# Substitutions in an antibody Fv designed against an XRE-family regulator

The target is a Selenomonadaceae transcriptional regulator containing an XRE-family helix-turn-helix domain. The sequence used may represent a single domain of the protein.

Target sequence: MRLTELRKEKKISQKEFSLIFNVAQNTVSQWETGKRSIDTETLKKIADYFMVTTDYLLGLDEIKSRPSHLEISEDDITLLQKIKNLSPDKREIVDTVIKVNNSDKK

Starting Fv: VH: QVQLKQSGPGLVAPSQSLSITCTVSGFPPTRSVVSWVRQPPGKGLEWLGVISDIRENNYNSALKSRLTISKDNSKSQVFLKMNSLQSEDTARYYCASLSFTTLTMAYWGQGTSVTVSA VL: DVLMTQSPLSLPVSLGDQASISCRSSQSLQNTEGDNELEWYLQKPGQSPKLLIYKASNRVSGVPNRFSGSGSGTDFTLKISRVEAEDLGVYYCFQSFTTVQTFGGGTKLEIK

The predicted pose of the binder on its target:
Amino acid sequence: MRLTELRKEKKISQKEFSLIFNVAQNTVSQWETGKRSIDTETLKKIADYFMVTTDYLLGLDEIKSRPSHLEISEDDITLLQKIKNLSPDKREIVDTVIKVNNSDKK
Amino acid sequence: QVQLKQSGPGLVAPSQSLSITCTVSGFPPTRSVVSWVRQPPGKGLEWLGVISDIRENNYNSALKSRLTISKDNSKSQVFLKMNSLQSEDTARYYCASLSFTTLTMAYWGQGTSVTVSA
Amino acid sequence: DVLMTQSPLSLPVSLGDQASISCRSSQSLQNTEGDNELEWYLQKPGQSPKLLIYKASNRVSGVPNRFSGSGSGTDFTLKISRVEAEDLGVYYCFQSFTTVQTFGGGTKLEIK
């Protein structure tokens, strides 16, 4: 569980977090040490508060959050599978095209 | 500067409902954590409950079946509602806001005097 | 719920006296970070309560040095080294350790 990490990134003490979530400070401490399980409803609210997925919060995934403005279609999934099946030399070509076309972010 | 201003009725008939509004300024509405406290005449302070934006409210154990605290963030207002009033509910009712410096009820409204009389 | 017991209920003093107010909780108020989640409030006649002390011993900015809080766990004390007229009123201890928070019954500091 990444609760301690996420809380410290926002520079919020356990006491402040407990007041925001209407729980005792000891409850937050027990959540962070694993001595107390978190109910599903509260887990969702914690993930929403930090703008992360529940899987990331639980430490089951390395993907922190989904882009809120992106919708991923079946066509996007299909395209991704096609890219994953490319040989290394052909993948390098695709990576170059993407890199060149995304440089306008700077 | 944080200010809490209260409004509501002063006289209420038995078995009726109380509704008090607390208007909070000097905080973003979505960061306010507000408690309600009452004081019967000549008696001590009694904590009633607390609201934030995220989880369910906490209430005084003896009163929770009759209490509702709610927020309207667009108006920066917090509301106390209490049902089935009796003479024992005669008191001065305060709202108090959390200071994020001390993590305490550091900002208090002026109080609303409520009398329940037959 | 955590029961908060204050003593004495009334504390008559002469100006310049030292005053000592006791607060006892029915369970420990010390959290896992070592802080005691106990506060002291003063309510002067006709006024809203005012925070004096938080975390048992921390004075709020602007509170005179003659106020000091001490104690840990279940036993807490507020001391006033030299009582002034502006210190008169009712003192409340308050615990924020549990989700249902509670005040002590109050101690009235008044002229002897």
């Amino acid at each position: 569980m990444r609760l301690t990490e996420l809380r410290k990134e926002k520079k919020i003490s356990q006491k402040e977090f407990s007041l925001i979530f209407n729980v005792a400070q000891n409850t937050v401490s027990q959540w962070e040490t694993g001595k107390r399980s978190i109910d599903t409803e509260t887990l969702k609210k914690i993930a929403d508060y930090f703008m992360v997925t529940t899987d990331y919060l639980l430490g089951l995934d390395e993907i922190k959050s989904r882009p809120s403005h992106l919708e991923i279609s079946e066509d996007d999934i299909t395209l991704l599978q096609k890219i994953k099946n490319l040989s290394p030399d052909k993948r390098e070509i695709v990576d170059t095209v993407i890199k060149v076309n995304n440089s306008d972010k700077k | 500067q944080v200010q809490l201003k209260q409004s509501g009725p002063g006289l209420v008939a038995p078995s009726q409902s109380l509704s008090i509004t607390c208007t909070v300024s000097g905080f973003p509405p979505t960061r306010s954590v507000v408690s309600w406290v009452r004081q019967p005449p000549g008696k001590g302070l009694e904590w009633l409950g607390v609201i934030s934006d995220i989880r369910e409210n906490n209430y005084n154990s003896a009163l929770k079946s009759r209490l509702t605290i709610s927020k309207d963030n667009s108006k920066s207002q917090v509301f106390l509602k209490m049902n089935s009033l009796q003479s024992e509910d005669t008191a001065r009712y305060y709202c108090a806001s959390l200071s994020f410096t001390t993590l305490t009820m550091a900002y208090w409204g002026q109080g609303t005097s409520v009398t329940v009389s037959a | 719920d955590v029961l908060m017991t204050q003593s004495p209920l009334s504390l008559p003093v002469s100006l310049g006296d030292q005053a000592s107010i006791s607060c006892r909780s029915s369970q420990s108020l010390q959290n896992t970070e070592g802080d005691n989640e106990l506060e002291w409030y003063l309510q002067k006649p006709g006024q809203s309560p005012k925070l004096l002390i938080y975390k048992a011993s921390n004075r709020v900015s602007g509170v005179p040095n003659r106020f000091s809080g001490s104690g840990s766990g279940t036993d807490f004390t507020l001391k006033i080294s030299r009582v002034e007229a502006e210190d008169l009123g009712v003192y409340y201890c308050f615990q924020s350790f549990t989700t249902v928070q509670t005040f002590g019954g109050g101690t009235k500091l008044e002229i002897k």

The site centres on a helical stretch in which charged Lys15 and Glu16 lie beside hydrophobic Leu19, Ile20 and Phe21. It continues through the Asn22–Ala24 loop to the polar helix residues Gln25, Asn26 and Ser29, and also includes Lys45 and Tyr49. Numbering is sequential along each chain and follows no antibody scheme. All structures and binding outcomes here are computed predictions, not measurements.

## 1. Light-chain E33L

The E33L mutant is predicted to bind far more weakly than the starting design, which remains the running best. In CDR-L1, Glu33 rests against target Gln14, and with leucine there the complex has no reliable model. A polar side chain may suit the glutamine amide better than a hydrocarbon does.

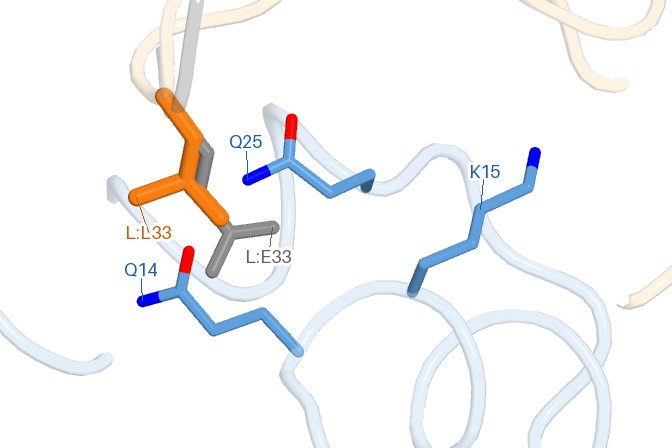
Light-chain E33L is laid onto the earlier pose near target Gln14, with the old side chain gray, the new one orange and target residues blue. These views use one predicted model apiece and draw its polar contacts as dashes; some don't hold up in repeat predictions, and the text doesn't count them.

## 2. Heavy-chain F100A

Against the running best, F100A loses heavily on predicted binding. Phe100 in CDR-H3 lies against target Glu16 and Ile20, whereas the mutant cannot be placed with confidence. A methyl group probably leaves bare the surface that the ring covers.

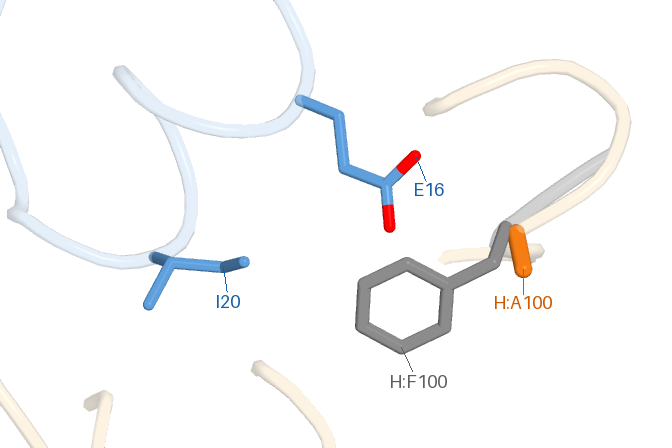
Heavy-chain F100A is overlaid on the earlier pose beside target Glu16 and Ile20.

## 3. Heavy-chain L103A

For L103A, predicted binding is sharply down. Leu103 in CDR-H3 touches target Lys15, Glu16 and Leu19. Alanine yields no dependable pose and is presumably too short to span this part of the helix.

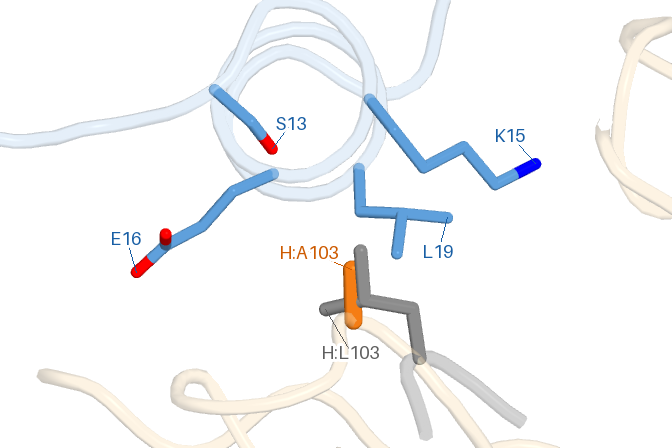
Heavy-chain L103A is shown with target Lys15, Glu16 and Leu19.

## 4. Heavy-chain S52L

The S52L mutant is expected to bind much more weakly than the running best. Ser52 in CDR-H2 hydrogen-bonds to the backbone of target Ile20. Leucine lacks the hydroxyl and adds bulk near the target's main chain, either of which could explain why no clear binding mode emerges.

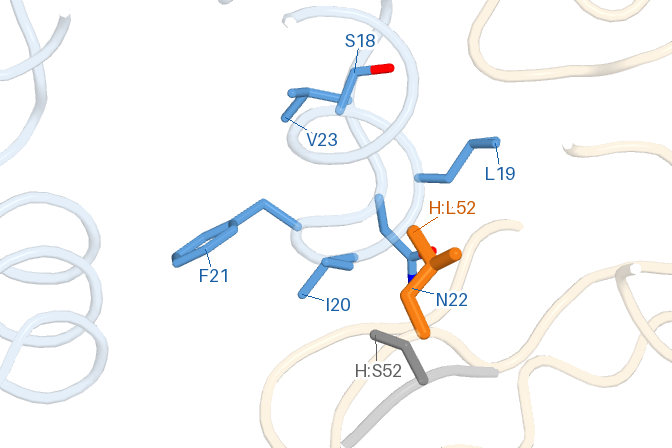
Heavy-chain S52L is superimposed on the earlier pose near target Leu19, Ile20 and Phe21.

## 5. Light-chain T32H

Compared with the running best, T32H is predicted to lose by a wide margin. Thr32 in CDR-L1 hydrogen-bonds to target Gln25 through both backbone and side chain, and also bonds to Ser29. The mutant's placement is uncertain, perhaps because an imidazole cannot reproduce the geometry of a compact hydroxyl.

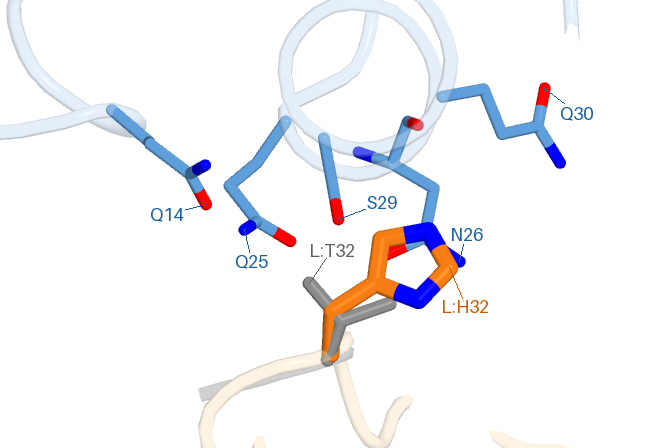
Light-chain T32H is laid onto the earlier pose beside target Gln25, Asn26 and Ser29.

## 6. Light-chain S96D

The prediction for S96D is a large drop in binding. Ser96 in CDR-L3 hydrogen-bonds through its backbone to target Lys15, and the mutant gives no trustworthy pose. Although aspartate could complement a lysine, light-chain Glu37 already pairs with this one, so another acid may bring crowding or repulsion.

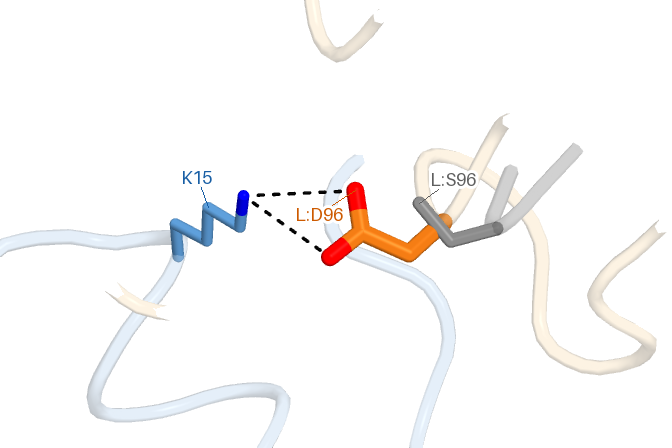
Light-chain S96D is shown with target Lys15.

## 7. Heavy-chain N57I

The N57I mutant is predicted to bind far more strongly, and it becomes the running best. Position 57 in CDR-H2 only grazes target Asn22 with either side chain, so direct contact does not explain the gain.

The changes appear among its heavy-chain neighbours. Ser52 and Asp53 gain packing against target Ile20, and Glu56 against Phe21, while Arg55 loses its contacts with target Phe21 and Val23 and its hydrogen bond to Thr42. The β-branched isoleucine may favor a loop shape that sits better on the hydrophobic patch.

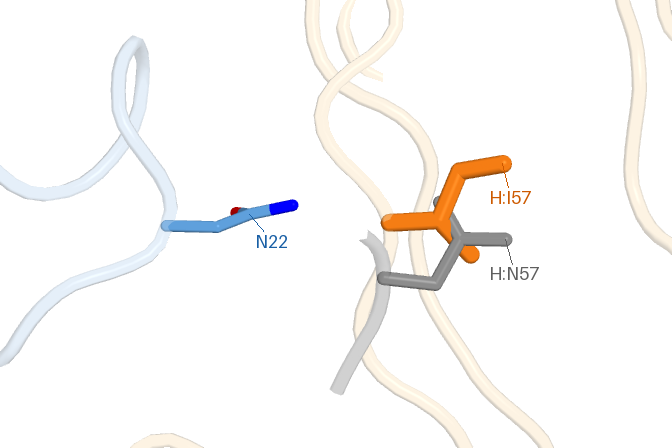
Heavy-chain N57I is shown with target Asn22.

## 8. Heavy-chain L103I

Against the running best, which now carries N57I, L103I is expected to lose substantially. Isoleucine meets target Lys15, Glu16 and Leu19 just as leucine does, so the contacts leave the loss unexplained. Branching closer to the backbone may spoil the fit.

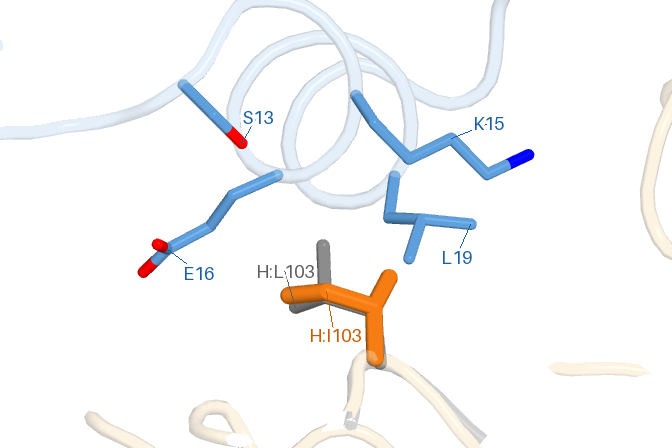
Heavy-chain L103I appears beside target Lys15, Glu16 and Leu19.

## 9. Heavy-chain L103F

For L103F, computed binding falls steeply. Phenylalanine retains leucine's target partners, but heavy-chain Asp53 loses contact with target Ile20. The larger, rigid ring may shift how the heavy chain sits on the helix.

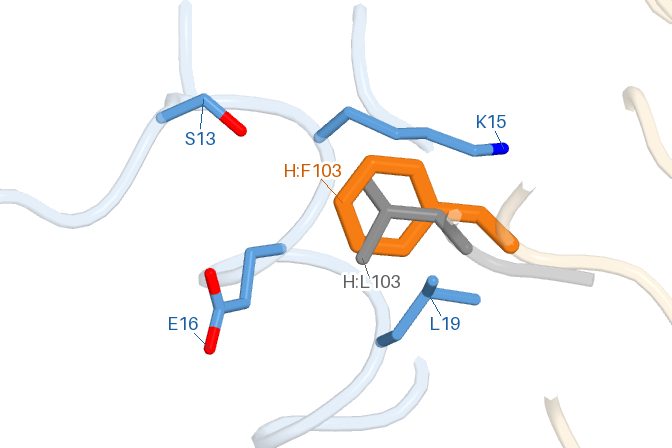
Heavy-chain L103F is drawn with target Lys15, Glu16 and Leu19.

## 10. Light-chain T99N

The T99N mutant is predicted to bind more weakly than the running best. Asparagine preserves this CDR-L3 position's contact with target Val23 and adds a hydrogen bond to the Ala24 backbone. That bond may not repay the cost of desolvating an amide and losing threonine's methyl beside the valine.

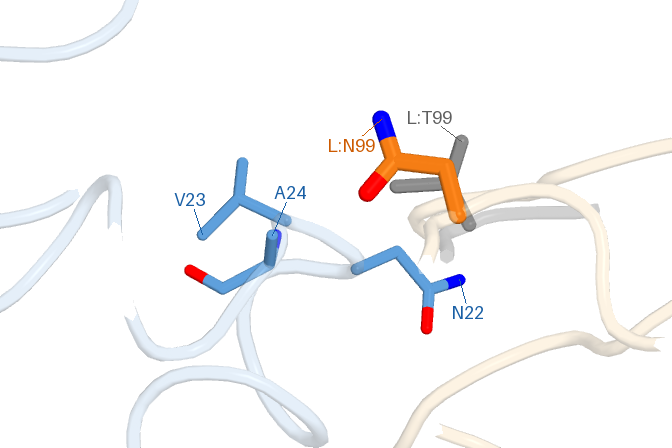
Light-chain T99N is shown with target Asn22, Val23 and Ala24.

## 11. Heavy-chain R31Q

Relative to the running best, R31Q loses heavily on modelled binding. Arg31 in CDR-H1 forms a salt bridge with target Glu16, which the shorter, neutral glutamine cannot do. The mutant has no well-defined pose, consistent with a role for this charge pair.

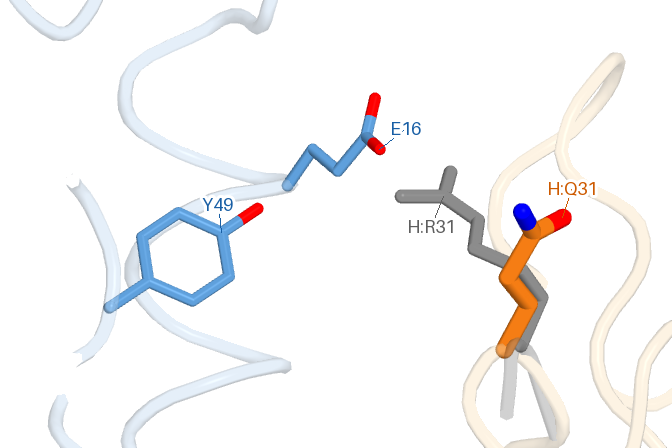
Heavy-chain R31Q is overlaid on the earlier pose near target Glu16 and Tyr49.

## 12. Heavy-chain N58Y

The prediction for N58Y is that binding is far down. Asn58 in CDR-H2 lies against target Asn22 and hydrogen-bonds to its backbone. Tyrosine leaves the arrangement of the complex unresolved, possibly because its ring is too large for this approach to the target loop.

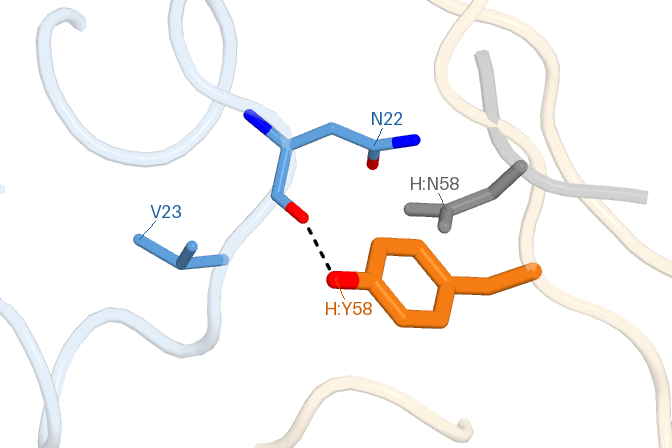
Heavy-chain N58Y appears beside target Asn22 and Val23.

## 13. Heavy-chain L103V

The L103V mutant is expected to bind far more weakly than the running best. Valine still touches target Lys15 and Leu19 but no longer reaches Glu16. Since alanine, isoleucine and phenylalanine also fare poorly, the position appears to need leucine's particular shape, beyond hydrophobicity alone.

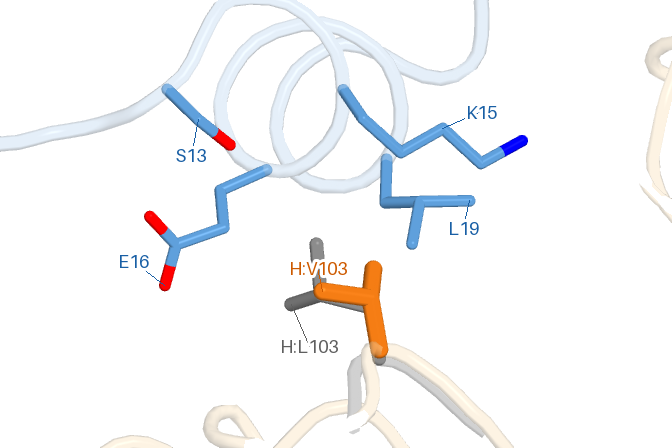
Heavy-chain L103V is shown with target Lys15, Glu16 and Leu19.

## 14. Heavy-chain D53F

Against the running best, D53F loses on predicted binding. Phenylalanine keeps this CDR-H2 position against target Ile20 and also reaches Tyr49, but the salt bridge from heavy-chain Arg31 to target Glu16 disappears. That loss plausibly outweighs the added aromatic contact, in line with R31Q.

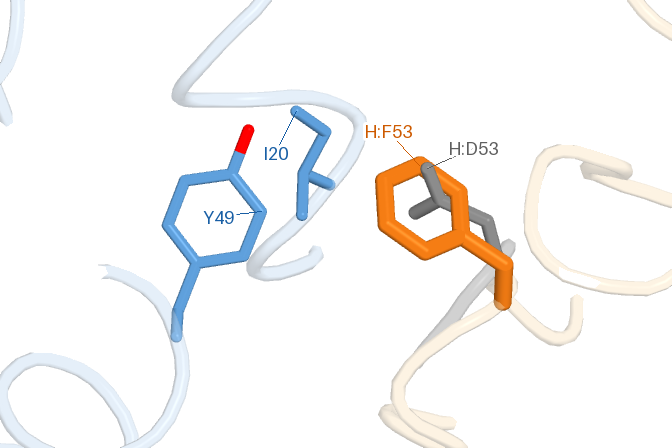
Heavy-chain D53F is drawn with target Ile20 and Tyr49.

## 15. Heavy-chain V33I

For V33I, predicted binding is up, and the substitution joins N57I in the running best. Val33 in CDR-H1 makes no consistent target contact, whereas isoleucine reaches target Leu19 and Ile20. The extra carbon probably fills a gap over the hydrophobic patch while preserving β-branching.

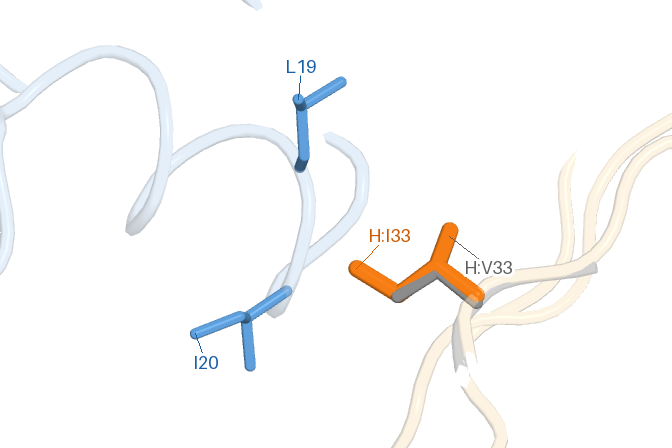
Heavy-chain V33I is shown with target Leu19 and Ile20.

## 16. Heavy-chain I54V

The I54V mutant is expected to bind more weakly than the updated running best. Both side chains at this CDR-H2 position contact target Ile20, Phe21 and Tyr49. No partner is lost, but the smaller valine may fill the space among them less completely.

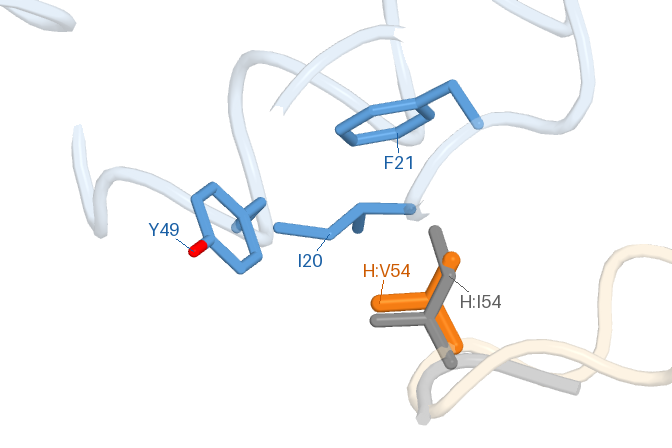
Heavy-chain I54V appears beside target Ile20, Phe21 and Tyr49.

## 17. Heavy-chain S52T

Against the running best, S52T roughly ties on predicted binding and is not carried forward. Like serine, threonine sits against target Ile20 and hydrogen-bonds to its backbone. Together with S52L, this suggests that an added methyl is tolerated when the hydroxyl remains.

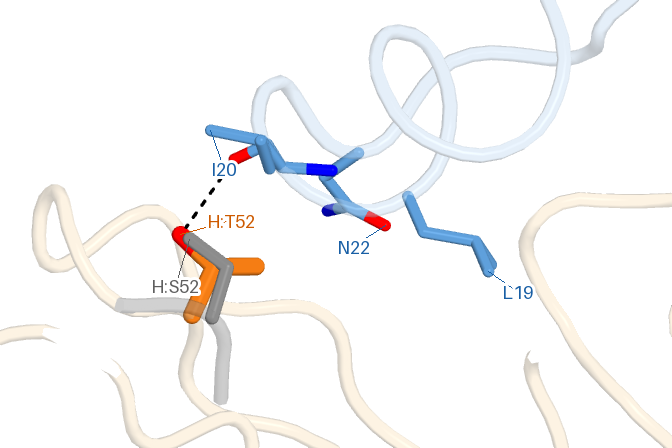
Heavy-chain S52T is drawn with target Leu19, Ile20 and Asn22.

## 18. Light-chain E37D

For E37D, modelled binding is about flat, so the running best keeps glutamate. Either acid at this CDR-L1 position lies against target Lys15 and forms a salt bridge with it. The flexible lysine probably accommodates the difference in length.

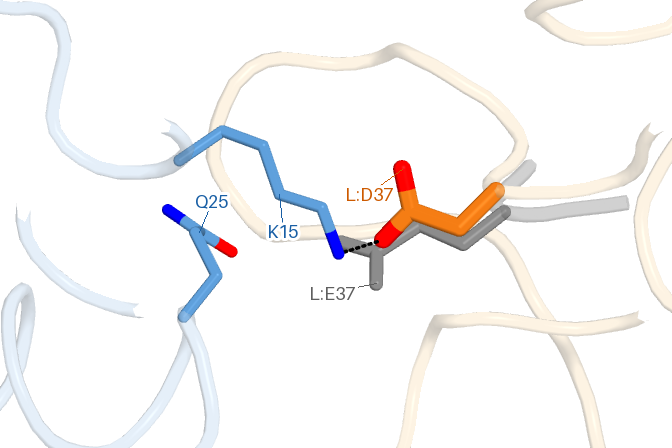
Light-chain E37D is shown with target Lys15 and Gln25.

## Final design and target preferences

The best design carries heavy-chain V33I+N57I. It is predicted to bind far more strongly than the starting Fv, with moderate confidence in the modelled interface.

Final Fv: VH: QVQLKQSGPGLVAPSQSLSITCTVSGFPPTRSIVSWVRQPPGKGLEWLGVISDIREINYNSALKSRLTISKDNSKSQVFLKMNSLQSEDTARYYCASLSFTTLTMAYWGQGTSVTVSA VL: DVLMTQSPLSLPVSLGDQASISCRSSQSLQNTEGDNELEWYLQKPGQSPKLLIYKASNRVSGVPNRFSGSGSGTDFTLKISRVEAEDLGVYYCFQSFTTVQTFGGGTKLEIK

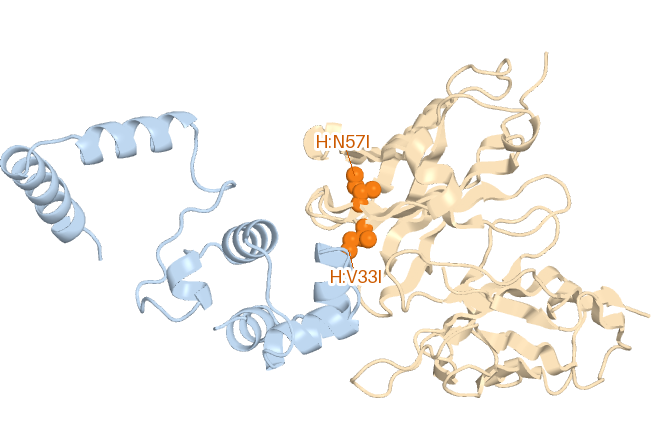
The final complex shows the target in pale blue, the binder in pale orange and the side chains that differ from the start as orange spheres.

The predictions favor closely fitted aliphatic side chains over target Leu19, Ile20 and Phe21: isoleucine at heavy-chain positions 33 and 54, and leucine at 103. They also favor isoleucine at heavy-chain 57, apparently for its effect on CDR-H2, and keeping the ring of heavy-chain Phe100 against target Glu16.

Around this patch, they favor complementary charges, with heavy-chain Arg31 facing target Glu16 and either acid at light-chain 37 facing Lys15. The final model also pairs heavy-chain Glu56 with target Lys45, although no mutant tests this. Compact polar residues are preferred elsewhere: serine or threonine at heavy-chain 52, asparagine at heavy-chain 58, and light-chain Thr32, Ser96 and Thr99.

The predictions disfavor bulky replacements at the small hydrogen-bonding positions, trimming or reshaping the fitted hydrophobic residues, leucine at light-chain 33 and aspartate at light-chain 96. An added contact is unlikely to help if it costs an existing salt bridge.